Substitutions in a minibinder against a phosphotransferase IIA component

A lone cysteine lies among leucines on the helical surface of the target, the lichenan-specific phosphotransferase enzyme IIA component from the Terrabacteria group. A 64-residue minibinder was modelled with two helices across this surface. All structures and binding effects were computed, not measured.

Target sequence: MAEEESMELISFGIVASAGQARSLAMEAIAQAREGDIEGARKTLEESREVGLQAHDEQTKLLSREASGDHVPVDVLLVHAQDHLMTSMLCQDLAEEIIALHERIAAK

Starting binder: MFTEEDAERLEDRARRQFNIHIRIWERVGEENPELRELAEDEIEELREQMEFFVEEIRAVLEAQ

Each variant was built on the template, meaning the best binder up to that point.

(1) Binder Gln49 lay against target Arg22. For predicted binding, p.Gln49Leu was beneficial, and it entered the template. Leucine kept that contact and reached target Cys90, suggesting that a nonpolar side chain suited the cysteine's surroundings better than an amide.

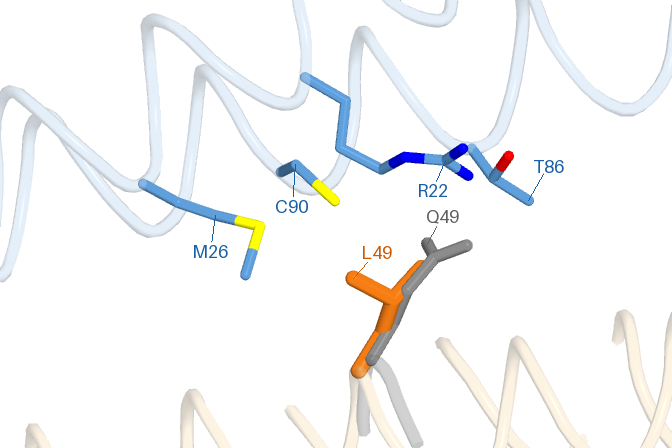
Substitution p.Gln49Leu, with the old side chain gray, the new one orange, and target Arg22, Met26, Thr86 and Cys90 blue. Throughout, dashed lines are the polar contacts of just the one model drawn; the text follows the consensus of the predictions, so the two can differ.

(2) Binder Arg13 formed a salt bridge with target Glu96, while binder Phe18 covered target Leu89 and Leu93. The binder bearing p.Arg13Asn + p.Phe18Val was predicted to underperform the template. Asparagine made no lasting contact and valine only grazed target Leu89, so lost charge pairing, lost packing or both may have been responsible.

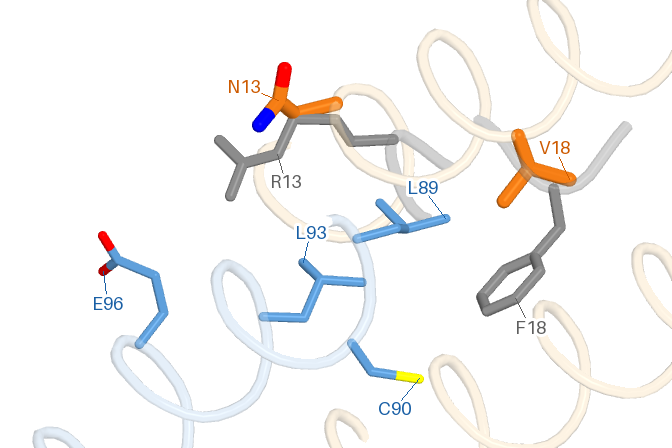
Substitutions p.Arg13Asn + p.Phe18Val beside target Leu89, Leu93 and Glu96.

(3) Binder Gln17 rested on target Leu89, and binder Glu45 paired with target Arg22. The forecast for p.Gln17His + p.Glu45Ser was much worse binding. The complex could not be modelled reliably, leaving no contacts to explain the decline.

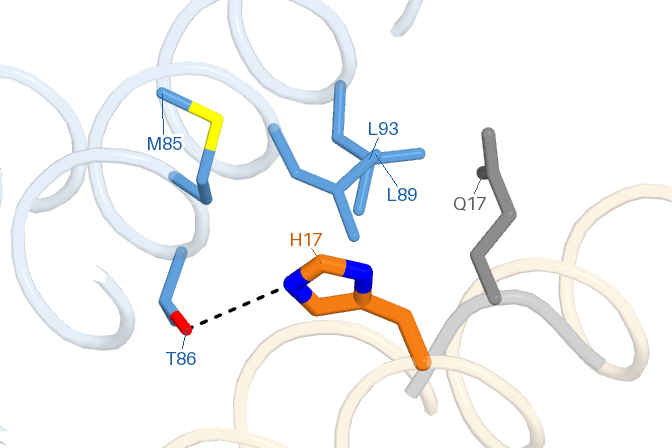
Substitution p.Gln17His beside target Met85, Thr86, Leu89 and Leu93.

(4) In p.Glu45Val + p.Phe52Ser, the replaced residues had contacted target Arg22 and Met26, respectively. This binder was a far weaker predicted hit than the template. Its placement was uncertain, and the effects of removing the acid and the ring could not be separated.

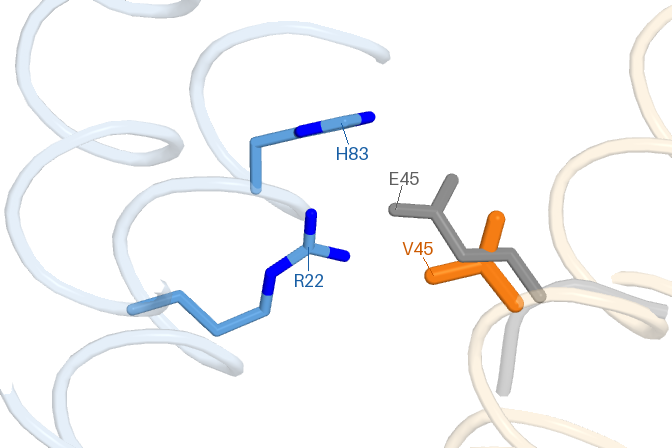
Substitution p.Glu45Val beside target Arg22 and His83.

(5) Binder Phe52 touched target Met26, while binder Glu56 lay on target Ile29 and formed a salt bridge with target Arg33. Once p.Phe52Leu + p.Glu56Lys was made, the modelled interaction was undermined. Both packing contacts survived, but lysine put a positive charge near the arginine. Repulsion was a plausible cause, even though binder Glu55 took over the salt bridge.

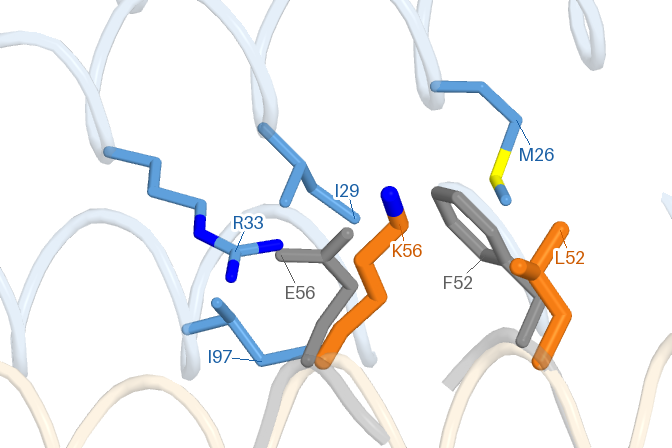
Substitutions p.Phe52Leu + p.Glu56Lys beside target Met26, Ile29 and Arg33.

(6) Binder Glu45 paired with target Arg22, and binder Phe53 nestled among target Ile29, Cys90 and Leu93. With p.Glu45Arg + p.Phe53His, predicted binding got far worse. No dependable bound structure emerged. Either an arginine facing another arginine or a polar ring in a hydrophobic patch could have contributed.

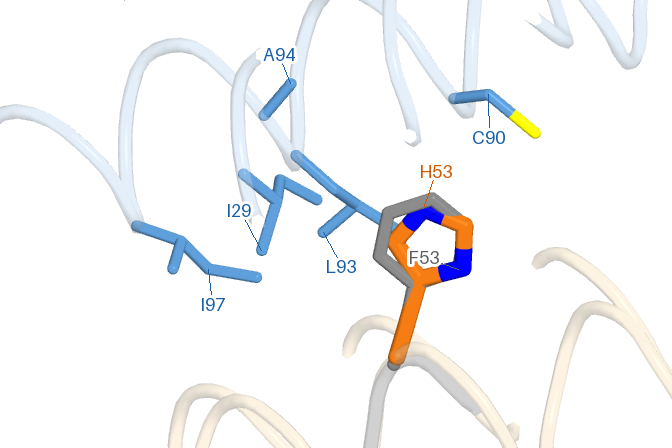
Substitution p.Phe53His beside target Ile29, Cys90 and Leu93.

(7) Binder Leu49 touched target Arg22 and Cys90, near the contacts of binder Phe53 with target Ile29, Cys90 and Leu93. For computed binding, p.Leu49Ile + p.Phe53Leu was harmful. The new isoleucine missed target Cys90, the new leucine missed target Ile29, and the binder's first helix lost packing on target Leu93. Side-chain shape and size therefore seemed to matter as well as hydrophobicity.

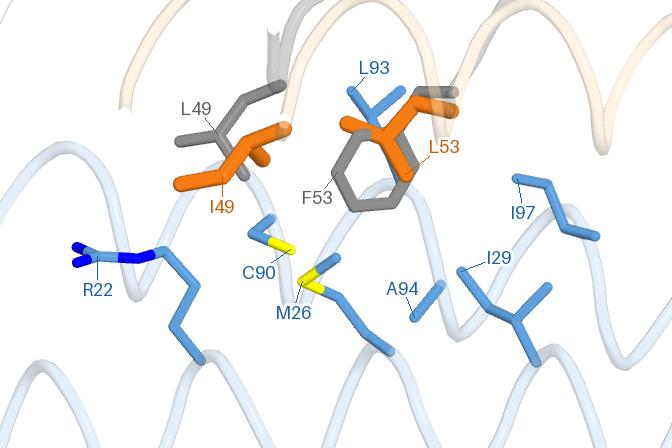
Substitutions p.Leu49Ile + p.Phe53Leu beside target Arg22, Ile29, Cys90 and Leu93.

(8) Binder Glu56, the partner of target Ile29 and Arg33, was next changed alone. The binder bearing p.Glu56Phe was predicted to underperform the template by a wide margin. It could not be placed with confidence. Loss of the salt bridge, perhaps compounded by the bulky ring, was a likely explanation.

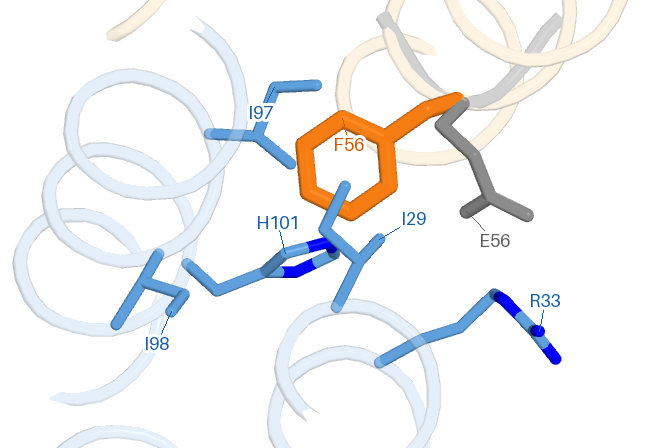
Substitution p.Glu56Phe, laid onto the template's pose, beside target Ile29, Arg33 and Ile97.

(9) Binder Glu42 hydrogen-bonded to target His79 and His83 near the like-charged target Asp82, and binder Ala63 grazed target Ile104. The verdict on p.Glu42Asp + p.Ala63Leu was better expected binding, and both were carried forward. Aspartate kept only the hydrogen bond to target His79 and remained near the target acid, while leucine brushed target Arg33, His101 and Ile104. These contacts did not clearly explain the gain.

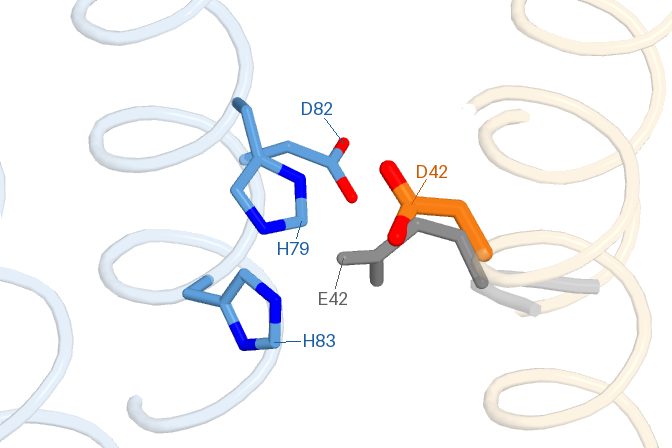
Substitution p.Glu42Asp beside target His79, Asp82 and His83.

(10) Neither Glu55 nor Ala59 of the binder touched the target consistently. The binder with p.Glu55Arg + p.Ala59Ile was a stronger predicted hit and became the template. The new arginine found no regular partner, but isoleucine lay against target Arg33. This added packing may have helped, although neither substitution was tested alone.

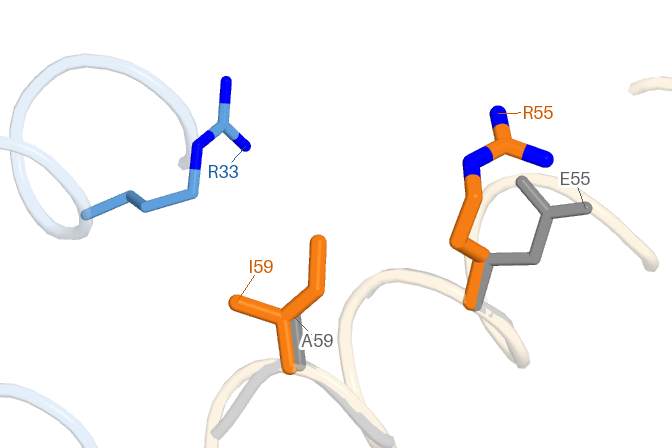
Substitutions p.Glu55Arg + p.Ala59Ile with target Arg33.

(11) Binder Leu35, early in the second helix, touched target Val75. Once p.Leu35Asp was made, the modelled interaction was greatly strengthened, and the substitution was kept. Aspartate still touched the valine, binder Trp25 and Leu38 now joined it there, and the tryptophan also reached target Val78. The smaller, polar residue may have let its neighbours settle closer.

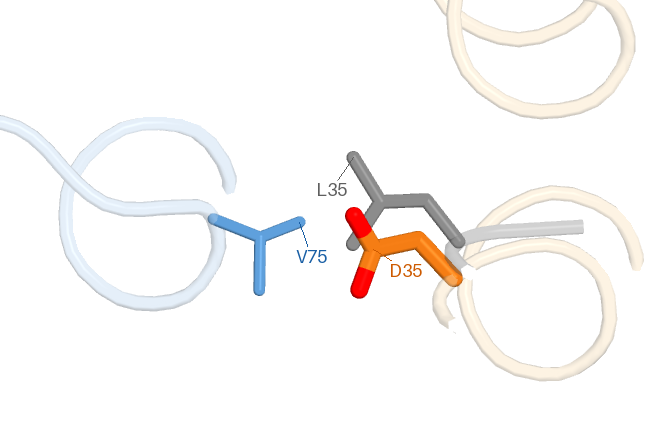
Substitution p.Leu35Asp beside target Val75.

(12) At the binder's ends, Phe2 and Gln64 touched target Leu100 and Ile104, respectively. With p.Phe2Asn + p.Gln64Met, predicted binding stayed about where it was, and the template was unchanged. Methionine kept its predecessor's contact, while asparagine only skimmed target Arg103. New polar contacts from binder Thr3 and Asp6 to that arginine may have offset the lost ring and a lost salt bridge to target Glu96.

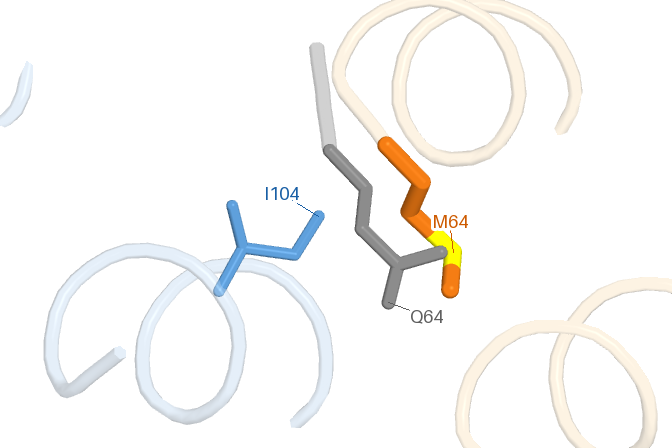
Substitution p.Gln64Met beside target Ile104.

(13) Binder Leu38 lay on target Val75 and His79, and binder Ile59 on target Arg33. For predicted binding, p.Leu38Phe + p.Ile59Val was inconsequential, and it was not retained. Both replacements kept the same partners, suggesting some latitude in size at these positions.

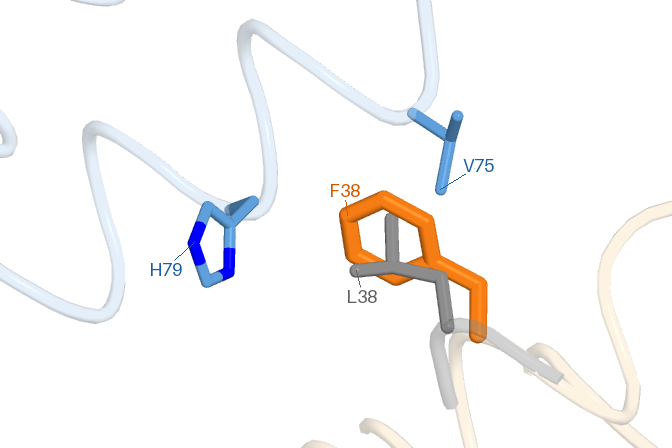
Substitution p.Leu38Phe beside target Val75 and His79.

(14) Binder Phe52 rested on target Met26. The binder bearing p.Phe52Tyr was predicted to perform like the template and was set aside. Tyrosine kept the packing and hydrogen-bonded to the methionine's backbone, while binder Leu49 lost touch with that residue. The new bond may have gained little over bonding to water.

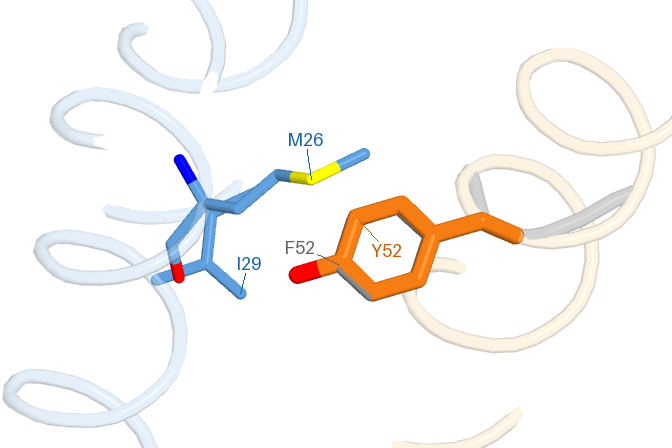
Substitution p.Phe52Tyr beside target Met26 and Ile29.

(15) Binder Asp35 touched target Val75, whereas binder Val54 had no consistent target partner. The forecast for p.Asp35Asn + p.Val54Asp was essentially no change, so the template stood. Asparagine kept the valine contact and the new aspartate stayed clear of the target. The earlier gain at binder position 35 thus probably did not require a negative charge.

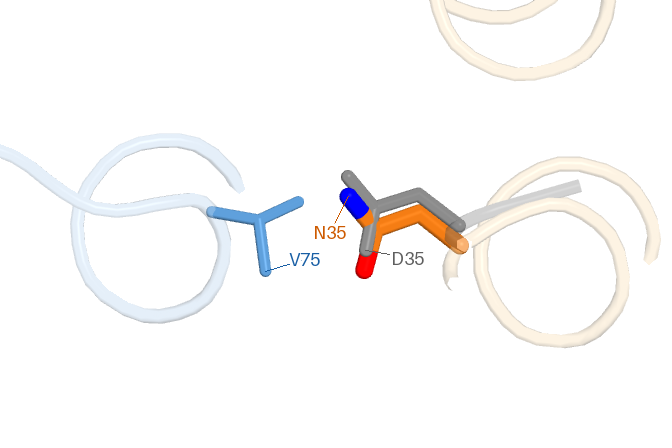
Substitution p.Asp35Asn beside target Val75.

(16) Binder Glu45, salt-bridged to target Arg22, was now changed alone. The binder with p.Glu45Gln was a comparable predicted hit and did not replace the template. Glutamine hydrogen-bonded to target His83 instead. The salt bridge thus appeared replaceable, and its loss alone was unlikely to explain variants 3, 4 and 6.

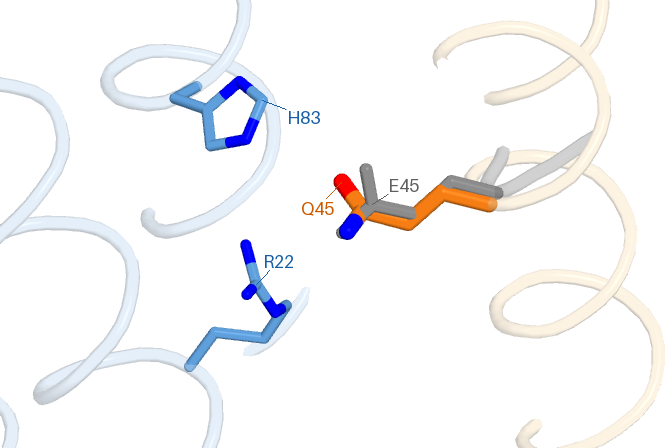
Substitution p.Glu45Gln beside target Arg22 and His83.

(17) Binder Phe18 by now covered target Leu89, Cys90 and Leu93. Once p.Phe18Tyr was made, the computed interaction was undermined. Of those target residues, tyrosine reached only Leu89. Its hydroxyl was probably poorly accommodated in this nonpolar patch, unlike at binder position 52, where it had found a partner.

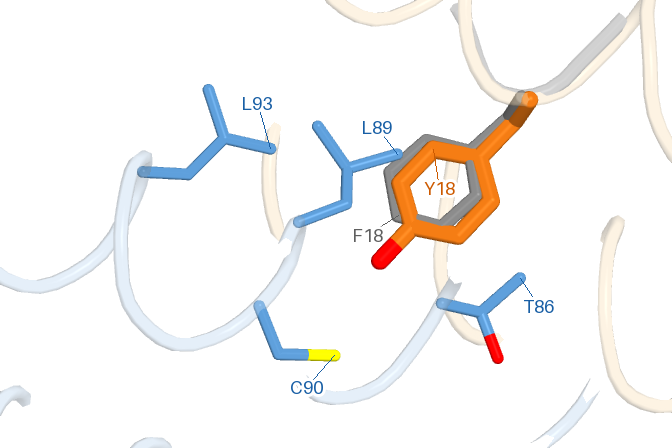
Substitution p.Phe18Tyr beside target Thr86, Leu89, Cys90 and Leu93.

(18) Binder Leu10 lightly brushed target Leu93, Glu96 and Leu100, and binder Leu61 made no persistent contact. With p.Leu10Phe + p.Leu61Arg, predicted binding stayed roughly level, and neither was kept. The ring packed against target Leu93, Glu96 and Ile97, but binder Ala14 and Ile57 lost their contacts in that patch, suggesting a trade with no net gain.

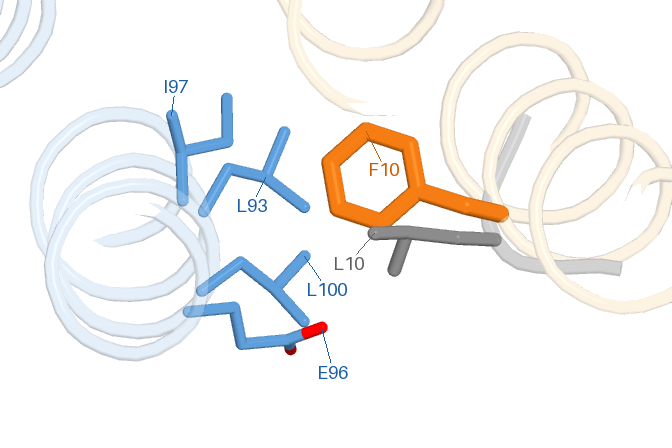
Substitution p.Leu10Phe beside target Leu93, Glu96, Ile97 and Leu100.

The best design overall was variant 11, carrying p.Leu35Asp + p.Glu42Asp + p.Gln49Leu + p.Glu55Arg + p.Ala59Ile + p.Ala63Leu. Its interface was modelled with confidence, and its predicted binding was far better than that of the starting binder.

Final binder: MFTEEDAERLEDRARRQFNIHIRIWERVGEENPEDRELAEDDIEELRELMEFFVREIRIVLELQ

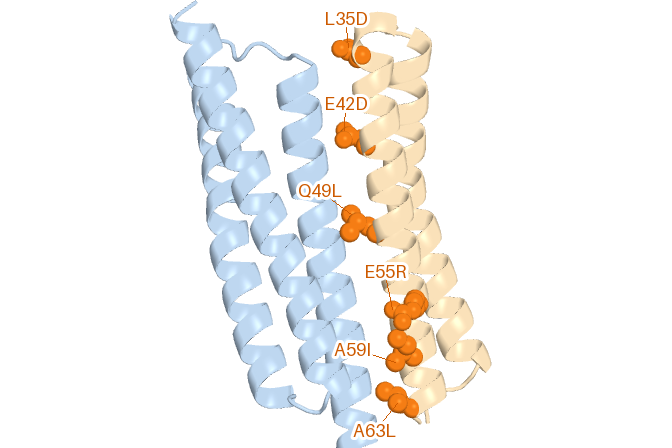
The final complex, with the target pale blue, the binder pale orange and side chains that differ from the start as orange spheres.

The predictions favored a closely fitted hydrophobic centre, with binder Phe18, Leu49 and Phe53 around target Cys90 and its neighbouring leucines. At one end, they favored a small polar residue at binder position 35, with binder Trp25 and Leu38 packed over target Val75. Nearby, binder His21 and Trp25 hydrogen-bonded to target Asp82, though neither was varied, and binder Asp42 bonded to target His79. Toward the other end, the preferred designs met target Arg33 with glutamate at binder position 56 and isoleucine or valine at 59.

On the binder, the predictions tolerated glutamate or glutamine at 45 and phenylalanine or tyrosine at 52. They disfavored tyrosine at 18 and phenylalanine at 56. On the less certain evidence of paired substitutions, they also argued against lysine at 56, isoleucine at 49, and smaller or more polar replacements for the central rings at 18 and 53.